Client: My target is an MTH1187 family thiamine-binding protein from a Gemmatimonadota bacterium, possibly just one domain of it. Its sequence is: MLFNVTMIPIGAGDNLTEPIAAVVRRIADSGLSYQLTGTSTLIEGEWREVMPLLEACVNELAERHPRVYASITIDHHPGKTDRIREAVQNVEEALGREVRTEP

The starting binder is a nanobody, numbered sequentially along the chain rather than by an antibody scheme: QVQLQESGGGLEQPGGSLRLSCATSGVTGTINAMGWYRQAPGKQRELVATFAKNGNKNYADFVEGRFTISRDNAKNTVYLQMNGLRPEDTAVYYCHALIFDYDEARYYDYWGQGTQVTVSS

Predicted structure:
Amino acid sequence: MLFNVTMIPIGAGDNLTEPIAAVVRRIADSGLSYQLTGTSTLIEGEWREVMPLLEACVNELAERHPRVYASITIDHHPGKTDRIREAVQNVEEALGREVRTEP
Amino acid sequence: QVQLQESGGGLEQPGGSLRLSCATSGVTGTINAMGWYRQAPGKQRELVATFAKNGNKNYADFVEGRFTISRDNAKNTVYLQMNGLRPEDTAVYYCHALIFDYDEARYYDYWGQGTQVTVSS
Repeated sequence: MLFNVTMIPIGAGDNLTEPIAAVVRRIADSGLSYQLTGTSTLIEGEWREVMPLLEACVNELAERHPRVYASITIDHHPGKTDRIREAVQNVEEALGREVRTEP
Repeated sequence: QVQLQESGGGLEQPGGSLRLSCATSGVTGTINAMGWYRQAPGKQRELVATFAKNGNKNYADFVEGRFTISRDNAKNTVYLQMNGLRPEDTAVYYCHALIFDYDEARYYDYWGQGTQVTVSS
């Protein structure tokens, strides 16, 4: 399953660096395939692995913030893996050139 | 019960080296990552380095290439080679493990008791 996740701690003001870093650290430590984008995080994994990870992320933010808003979009395509890399490759093929995946 | 045992701390001179070790025991789930955090007096605990099960390593910016994390899979042990030590590296160093319990479908954080690293000025 491919998960597209946005988590926003409400009441954090403009200083989101620390909350975002904490969430990204948990995702990175999971060993699941992920990619941080400008507005969201892509995570590839099974429901049983990803949903408890997201719960842990929400709970960590809630320890320091009075409210957490999260949006989760799921694209389930049985039998497909490595979809984060494949999505970039499909765009590169459509454009006929490489695209930057990092700033 | 999951237990983390650190070793290898001590007193060193600036520019010197130390090697920290962290062995795990009692693990019944998957170790997703192991890593090192540090806490200086009056400061919050901060990340030093992590080693994820997928092979990815991450270092804090202040490491500046001086420290290297490695893992011995056969021993469930992670190491931190610390070179070019500075007085600012003085802290208690904690081993950390992130473990996914597949039966409960839950992630657990485990911490060691810490090992003191002191770099004289």

Where is the site?

Consultant: It covers two helical stretches of the target, one with Arg25, Arg26, Ala28, Asp29 and Ser30, the other with Arg48, Glu49, Pro52, Leu53 and Ala56, plus loop residues Gly31 and Leu32. All structures and outcomes here come from comparing computed models, not from measurement. Each design is judged against the template, meaning the best so far.

Client: What does p.Leu98Ile do to the nanobody?

Consultant: Leu98, in CDR3, rests against the target's Asp29. With isoleucine the design ranks far lower, and no reliable binding pose emerges. Branching closer to the backbone may fit this spot poorly.

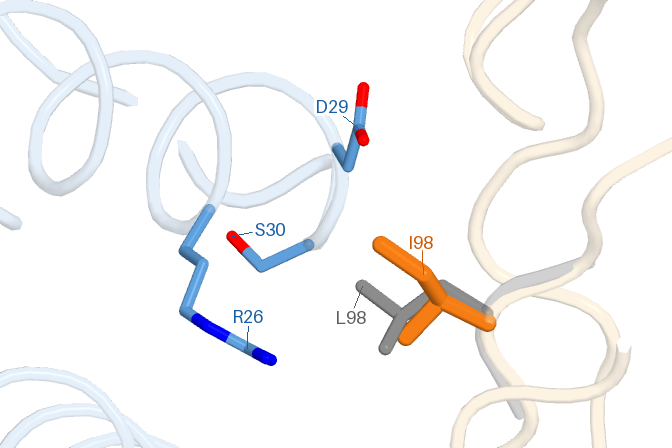
The p.Leu98Ile mutation overlaid on the template's pose near Arg26, Asp29 and Ser30, with the old side chain gray, the new one orange and target residues blue. Dashes in these pictures mark polar contacts in a single prediction; the discussion ignores those that don't recur across predictions.

Client: And p.Tyr107Asn, also in CDR3?

Consultant: Tyr107 hydrogen-bonds to the backbone of the target's Glu49 and lies against Pro52 and Leu53. Predicted binding is sharply reduced, leaving the nanobody's placement uncertain. Asparagine is probably too short and polar to cover that hydrophobic patch.

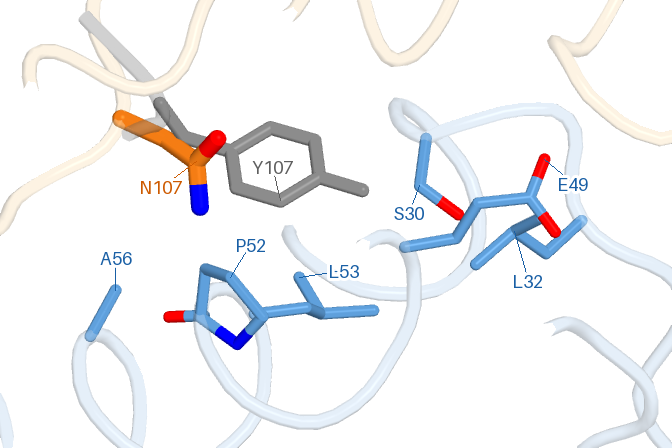
The p.Tyr107Asn mutation with target residues including Glu49, Pro52 and Leu53.

Client: How does p.Asp109Gly fare?

Consultant: Asp109 in CDR3 forms a salt bridge with the target's Arg26. The modelled interaction gets much weaker, with no dependable pose. Glycine removes the charge and may loosen the loop as well.

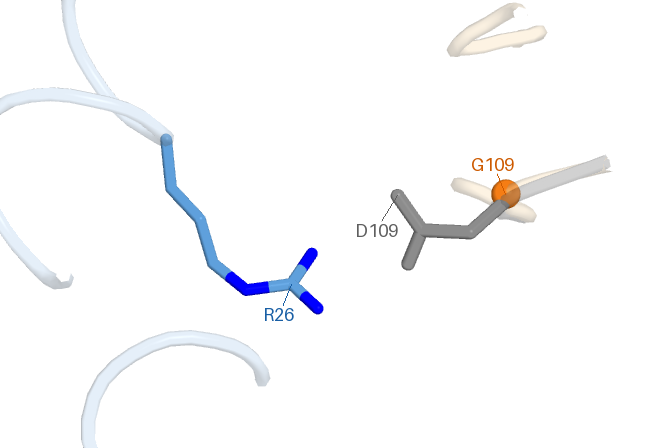
The p.Asp109Gly mutation superimposed on the template's pose beside the target's Arg26.

Client: What about p.Asn54Thr in CDR2?

Consultant: Asn54 sits against the target's Gly31 and hydrogen-bonds to its backbone. This design is expected to be a far weaker binder, and its position is unresolved. Threonine can form hydrogen bonds too, but perhaps not with the necessary reach.

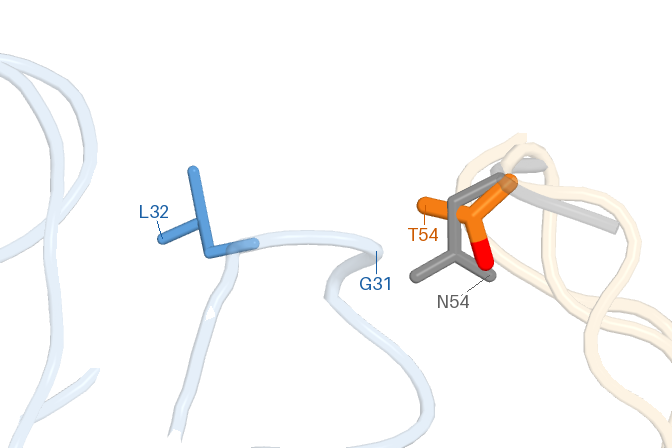
The p.Asn54Thr mutation placed on the template's pose, with the target's Gly31 and Leu32.

Client: Suppose we reverse a charge with p.Asp103Arg?

Consultant: Asp103 in CDR3 only grazes the target's Arg48. Predicted binding is essentially unchanged, so the template stays. Arg103 hydrogen-bonds to Arg48 through its own backbone, while the binder's Asn54 loses its bond to Gly31. These changes may offset each other, and the charge here seems to matter little.

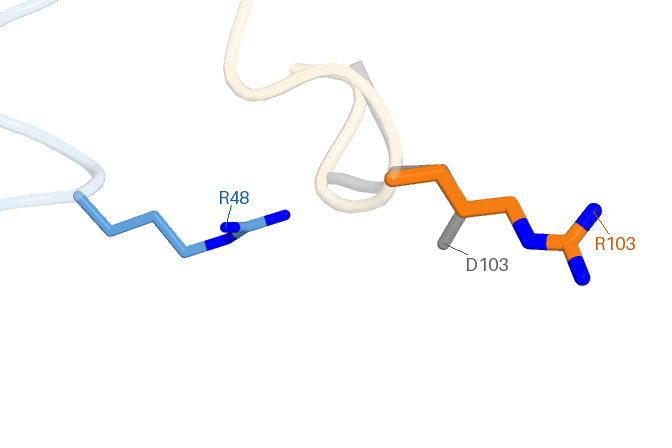
The p.Asp103Arg mutation next to the target's Arg48.

Client: What happens in CDR1 with p.Asn32Phe?

Consultant: The binder's Asn32 touches the target's Ser30 and hydrogen-bonds to its backbone. The design ranks much lower and lacks a trustworthy pose. A phenyl ring cannot supply that bond and may crowd the end of the helix.

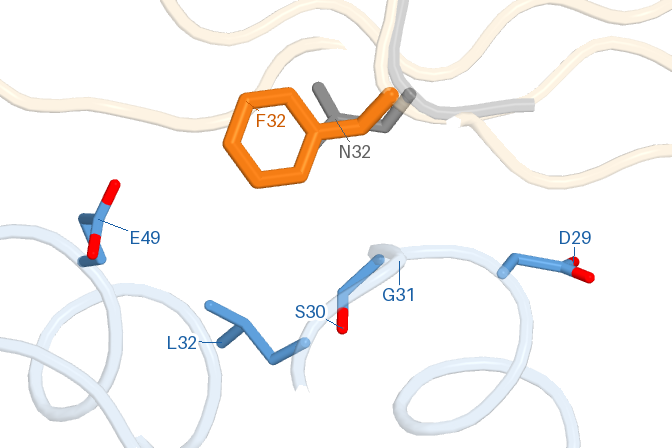
The p.Asn32Phe mutation among target residues including Asp29, Ser30 and Gly31.

Client: And p.Tyr107Phe?

Consultant: This is the tyrosine that meets the target's Pro52, Leu53 and Glu49 backbone. The modelled interaction gets far weaker, and no clear arrangement appears. Only the hydroxyl is removed, which suggests that its hydrogen bond matters greatly. Given the asparagine result, the position seems to need a polar group held at the ring's full reach.

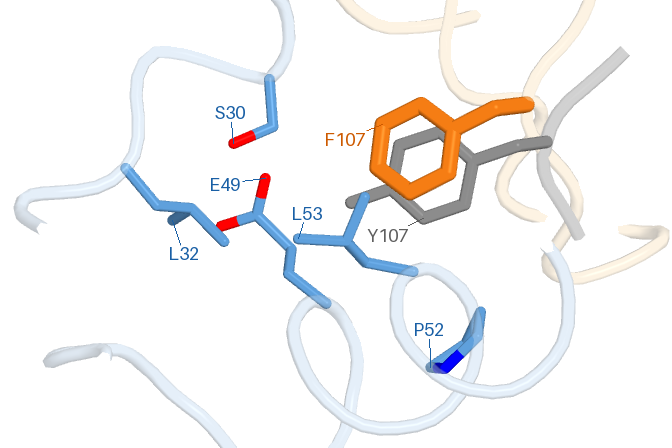
The p.Tyr107Phe mutation with nearby target residues Glu49, Pro52 and Leu53.

Client: How about p.Asn32Met?

Consultant: This again replaces the asparagine bonded to the backbone of the target's Ser30. Predicted binding is greatly reduced, without a credible pose. Flexible methionine fares as poorly as rigid phenylalanine, pointing to the lost amide, though both are also larger than asparagine.

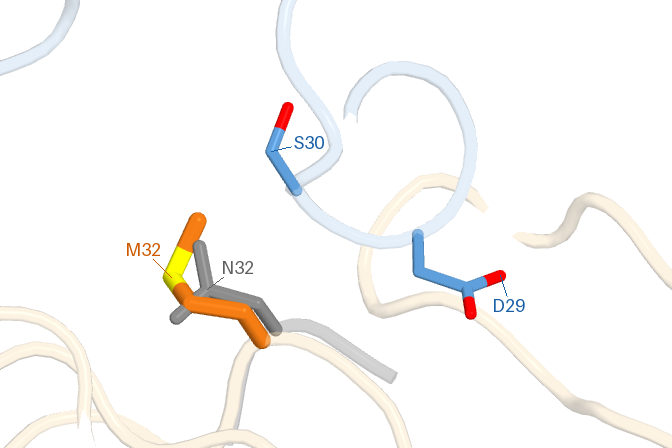
The p.Asn32Met mutation beside the target's Asp29 and Ser30.

Client: What comes of p.Lys53Thr?

Consultant: Lys53 in CDR2 leans on the target's Gly31. A much weaker binder is expected, with no settled placement. Lysine's long chain may cover a surface that threonine cannot, although this modest contact hardly explains so large an effect.

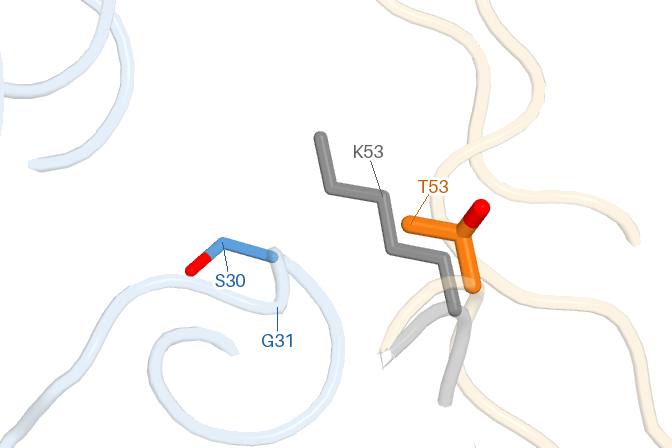
The p.Lys53Thr mutation near the target's Ser30 and Gly31.

Client: And next door, p.Asn54Gln?

Consultant: Asn54 is the residue bonded to the backbone of the target's Gly31. The design ranks far lower, and its pose is unreliable. Glutamine keeps the amide but adds a carbon. Together with threonine, this suggests that asparagine's particular length and shape matter more than polarity alone.

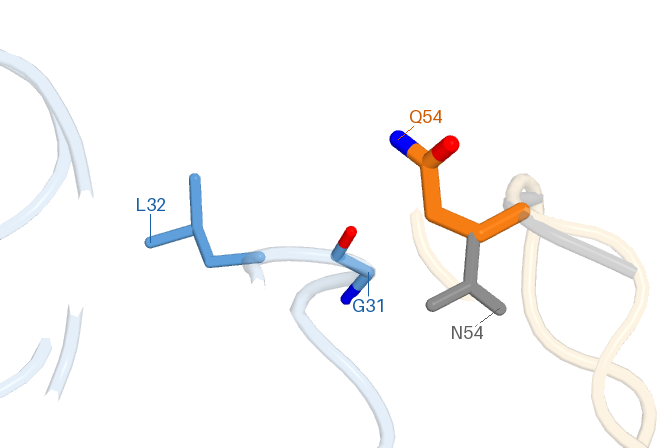
The p.Asn54Gln mutation overlaid on the template's pose by the target's Gly31 and Leu32.

Client: What does p.Leu98Tyr do?

Consultant: Leu98 contacts the target's Asp29. With tyrosine, predicted binding is improved, and this design becomes the template. Tyr98 lies against Ser30 as well as Asp29. The binder's Phe100 also gains contact with Arg48, and its Tyr107 with Ser30. The ring plausibly fills spare room and settles CDR3 against the helices. Like leucine, and unlike isoleucine, it has no branch at its first side-chain carbon.

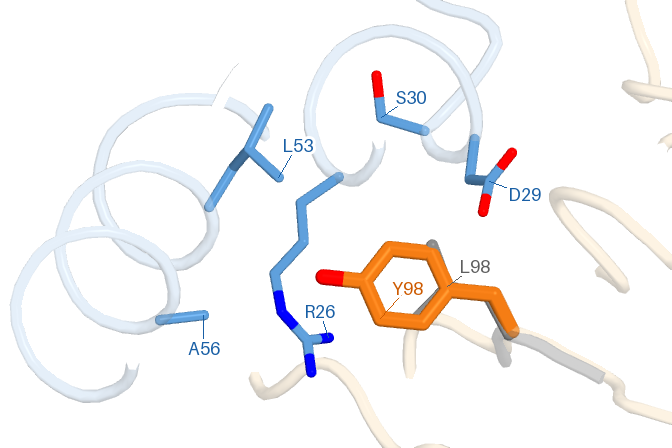
The p.Leu98Tyr mutation with target residues including Arg26, Asp29 and Ser30.

Client: On that template, what about p.Phe100Asp?

Consultant: Phe100 in CDR3 nestles against the target's Arg48, Glu49 and Pro52. The modelled interaction gets much weaker, and no convincing pose remains. Aspartate likely gives up the ring's broad contact while bringing a negative charge close to Glu49.

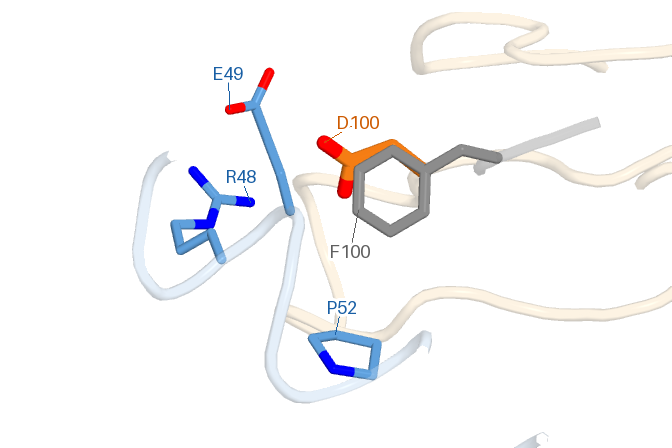
The p.Phe100Asp mutation with the target's Arg48, Glu49 and Pro52.

Client: And p.Tyr102Ala?

Consultant: Tyr102 in CDR3 rests on the target's Arg48 and hydrogen-bonds to it through its own backbone. The design ranks about level, so tyrosine stays. Ala102 loses the packing but keeps the bond, suggesting that the main chain does the useful work here.

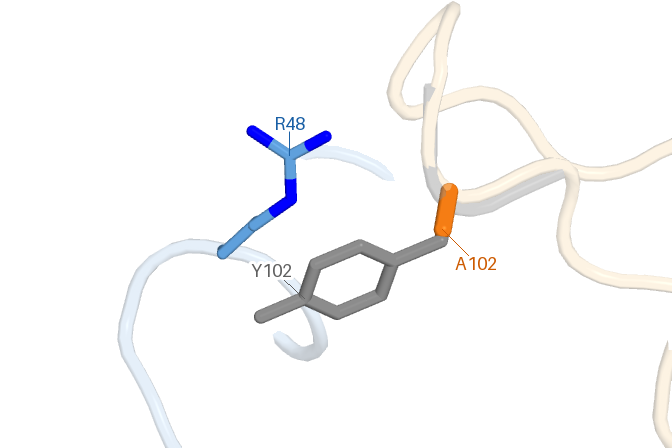
The p.Tyr102Ala mutation beside the target's Arg48.

Client: How does p.Asn58Asp compare?

Consultant: Asn58 in CDR2 has no consistent contact with the target. This design is expected to be a stronger binder and takes over as the template, with Tyr98 retained. Asp58 meets the target's Arg25 and forms a salt bridge, and the binder's Thr50 gains a hydrogen bond to the same arginine. Adding a negative charge with almost no change in size probably draws Arg25 into place for both.

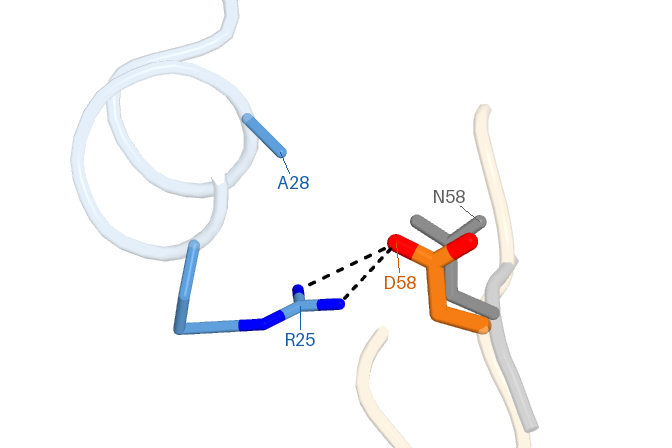
The p.Asn58Asp mutation near the target's Arg25 and Ala28.

Client: What is the effect of p.Phe100Trp?

Consultant: Phe100 still touches the target's Arg48, Glu49 and Pro52. Predicted binding is strongly reduced. Trp100 keeps contact with Arg48 and Pro52 but loses Glu49, so the larger ring may sit awkwardly. Considering aspartate too, the spot appears to suit a nonpolar group of phenylalanine's size.

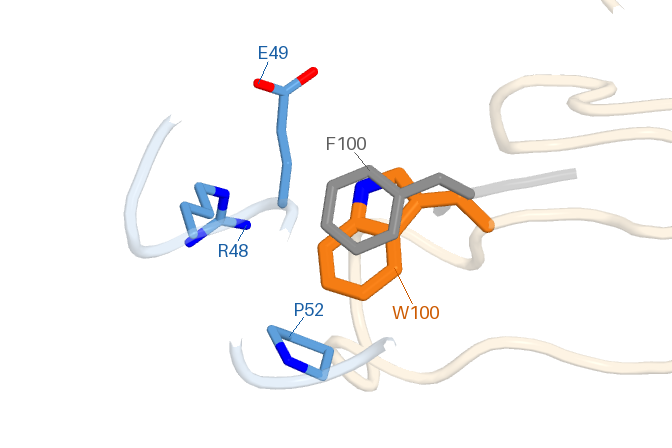
The p.Phe100Trp mutation alongside the target's Arg48, Glu49 and Pro52.

Client: And p.His96Asn?

Consultant: His96, at the base of CDR3, just brushes the target's Asp29. The design ranks lower. Asn96 has no lasting target contact, although the binder's Tyr98 now leans on Arg26. The contacts do not clearly explain the drop; histidine may help support the loop.

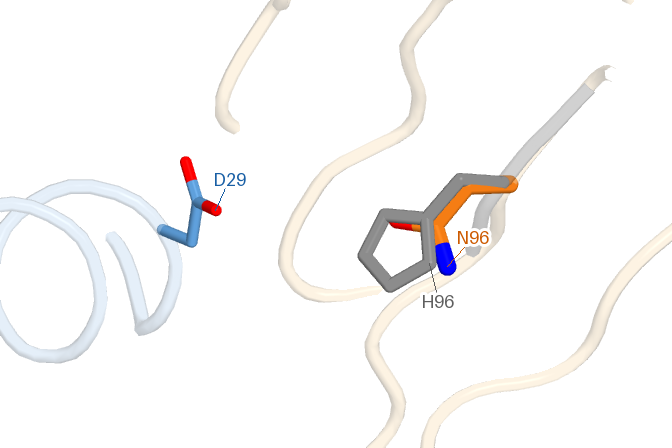
The p.His96Asn mutation near the target's Asp29.

Client: What about p.Ala33Ser?

Consultant: Ala33 in CDR1 sits against the target's Asp29. The modelled interaction stays much the same, and alanine is kept. Ser33 still touches Asp29, while the binder's Asp58 loses its packing against Arg25 but not the salt bridge. Serine seems small enough to fit, with no evident benefit from its hydroxyl.

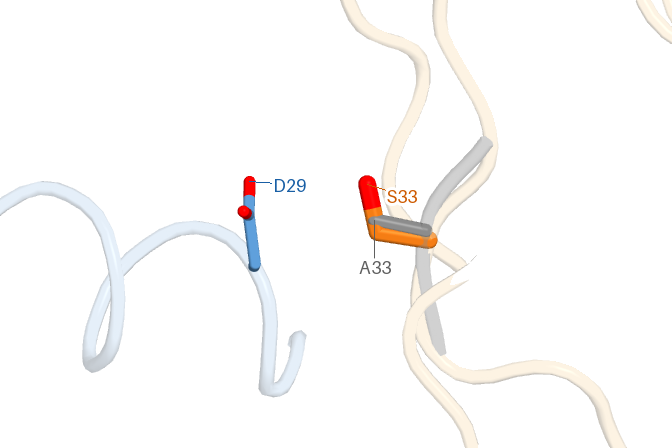
The p.Ala33Ser mutation against the target's Asp29.

Client: Which design is best overall?

Consultant: The one combining p.Leu98Tyr and p.Asn58Asp. It ranks far higher than the starting nanobody, though its predicted interface is only moderately certain and real binding is unknown. Its sequence is: QVQLQESGGGLEQPGGSLRLSCATSGVTGTINAMGWYRQAPGKQRELVATFAKNGNKDYADFVEGRFTISRDNAKNTVYLQMNGLRPEDTAVYYCHAYIFDYDEARYYDYWGQGTQVTVSS

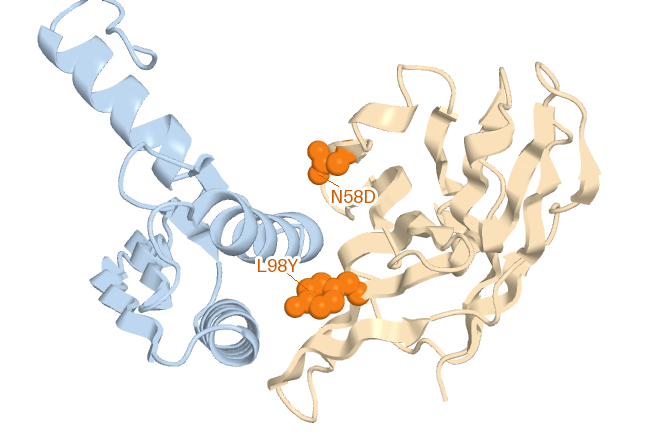
The final complex, with the target pale blue, the binder pale orange and the mutated side chains of Asp58 and Tyr98 as orange spheres.

Client: So what does this target want from a binder?

Consultant: The predictions favor acidic partners for the arginines on the first helix: the binder's Asp58, joined by Thr50, for Arg25, and Asp109 for Arg26. They also favor specific aromatics in CDR3. Tyr98 covers the target's Asp29 and Ser30 and, in the final model, hydrogen-bonds to Arg26. Phe100 fits against Arg48, Glu49 and Pro52, while Tyr107 covers Pro52 and Leu53 and bonds to the Glu49 backbone.

Where that first helix turns into a loop, they favor the binder's Asn32 against Ser30, and Lys53 and Asn54 against Gly31, although the hydrogen bond from Asn54 is absent in the final model. His96 is also worth keeping. Binder positions 33, 102 and 103 look more forgiving, on the strength of one substitution each.

The changes to avoid are bulky nonpolar residues at 32, threonine at 53, glycine at 109, and aspartate or tryptophan at 100. Even close relatives, such as isoleucine at 98, glutamine at 54 and phenylalanine at 107, are predicted to weaken binding greatly, so this site appears to demand the right shape as well as the right chemistry.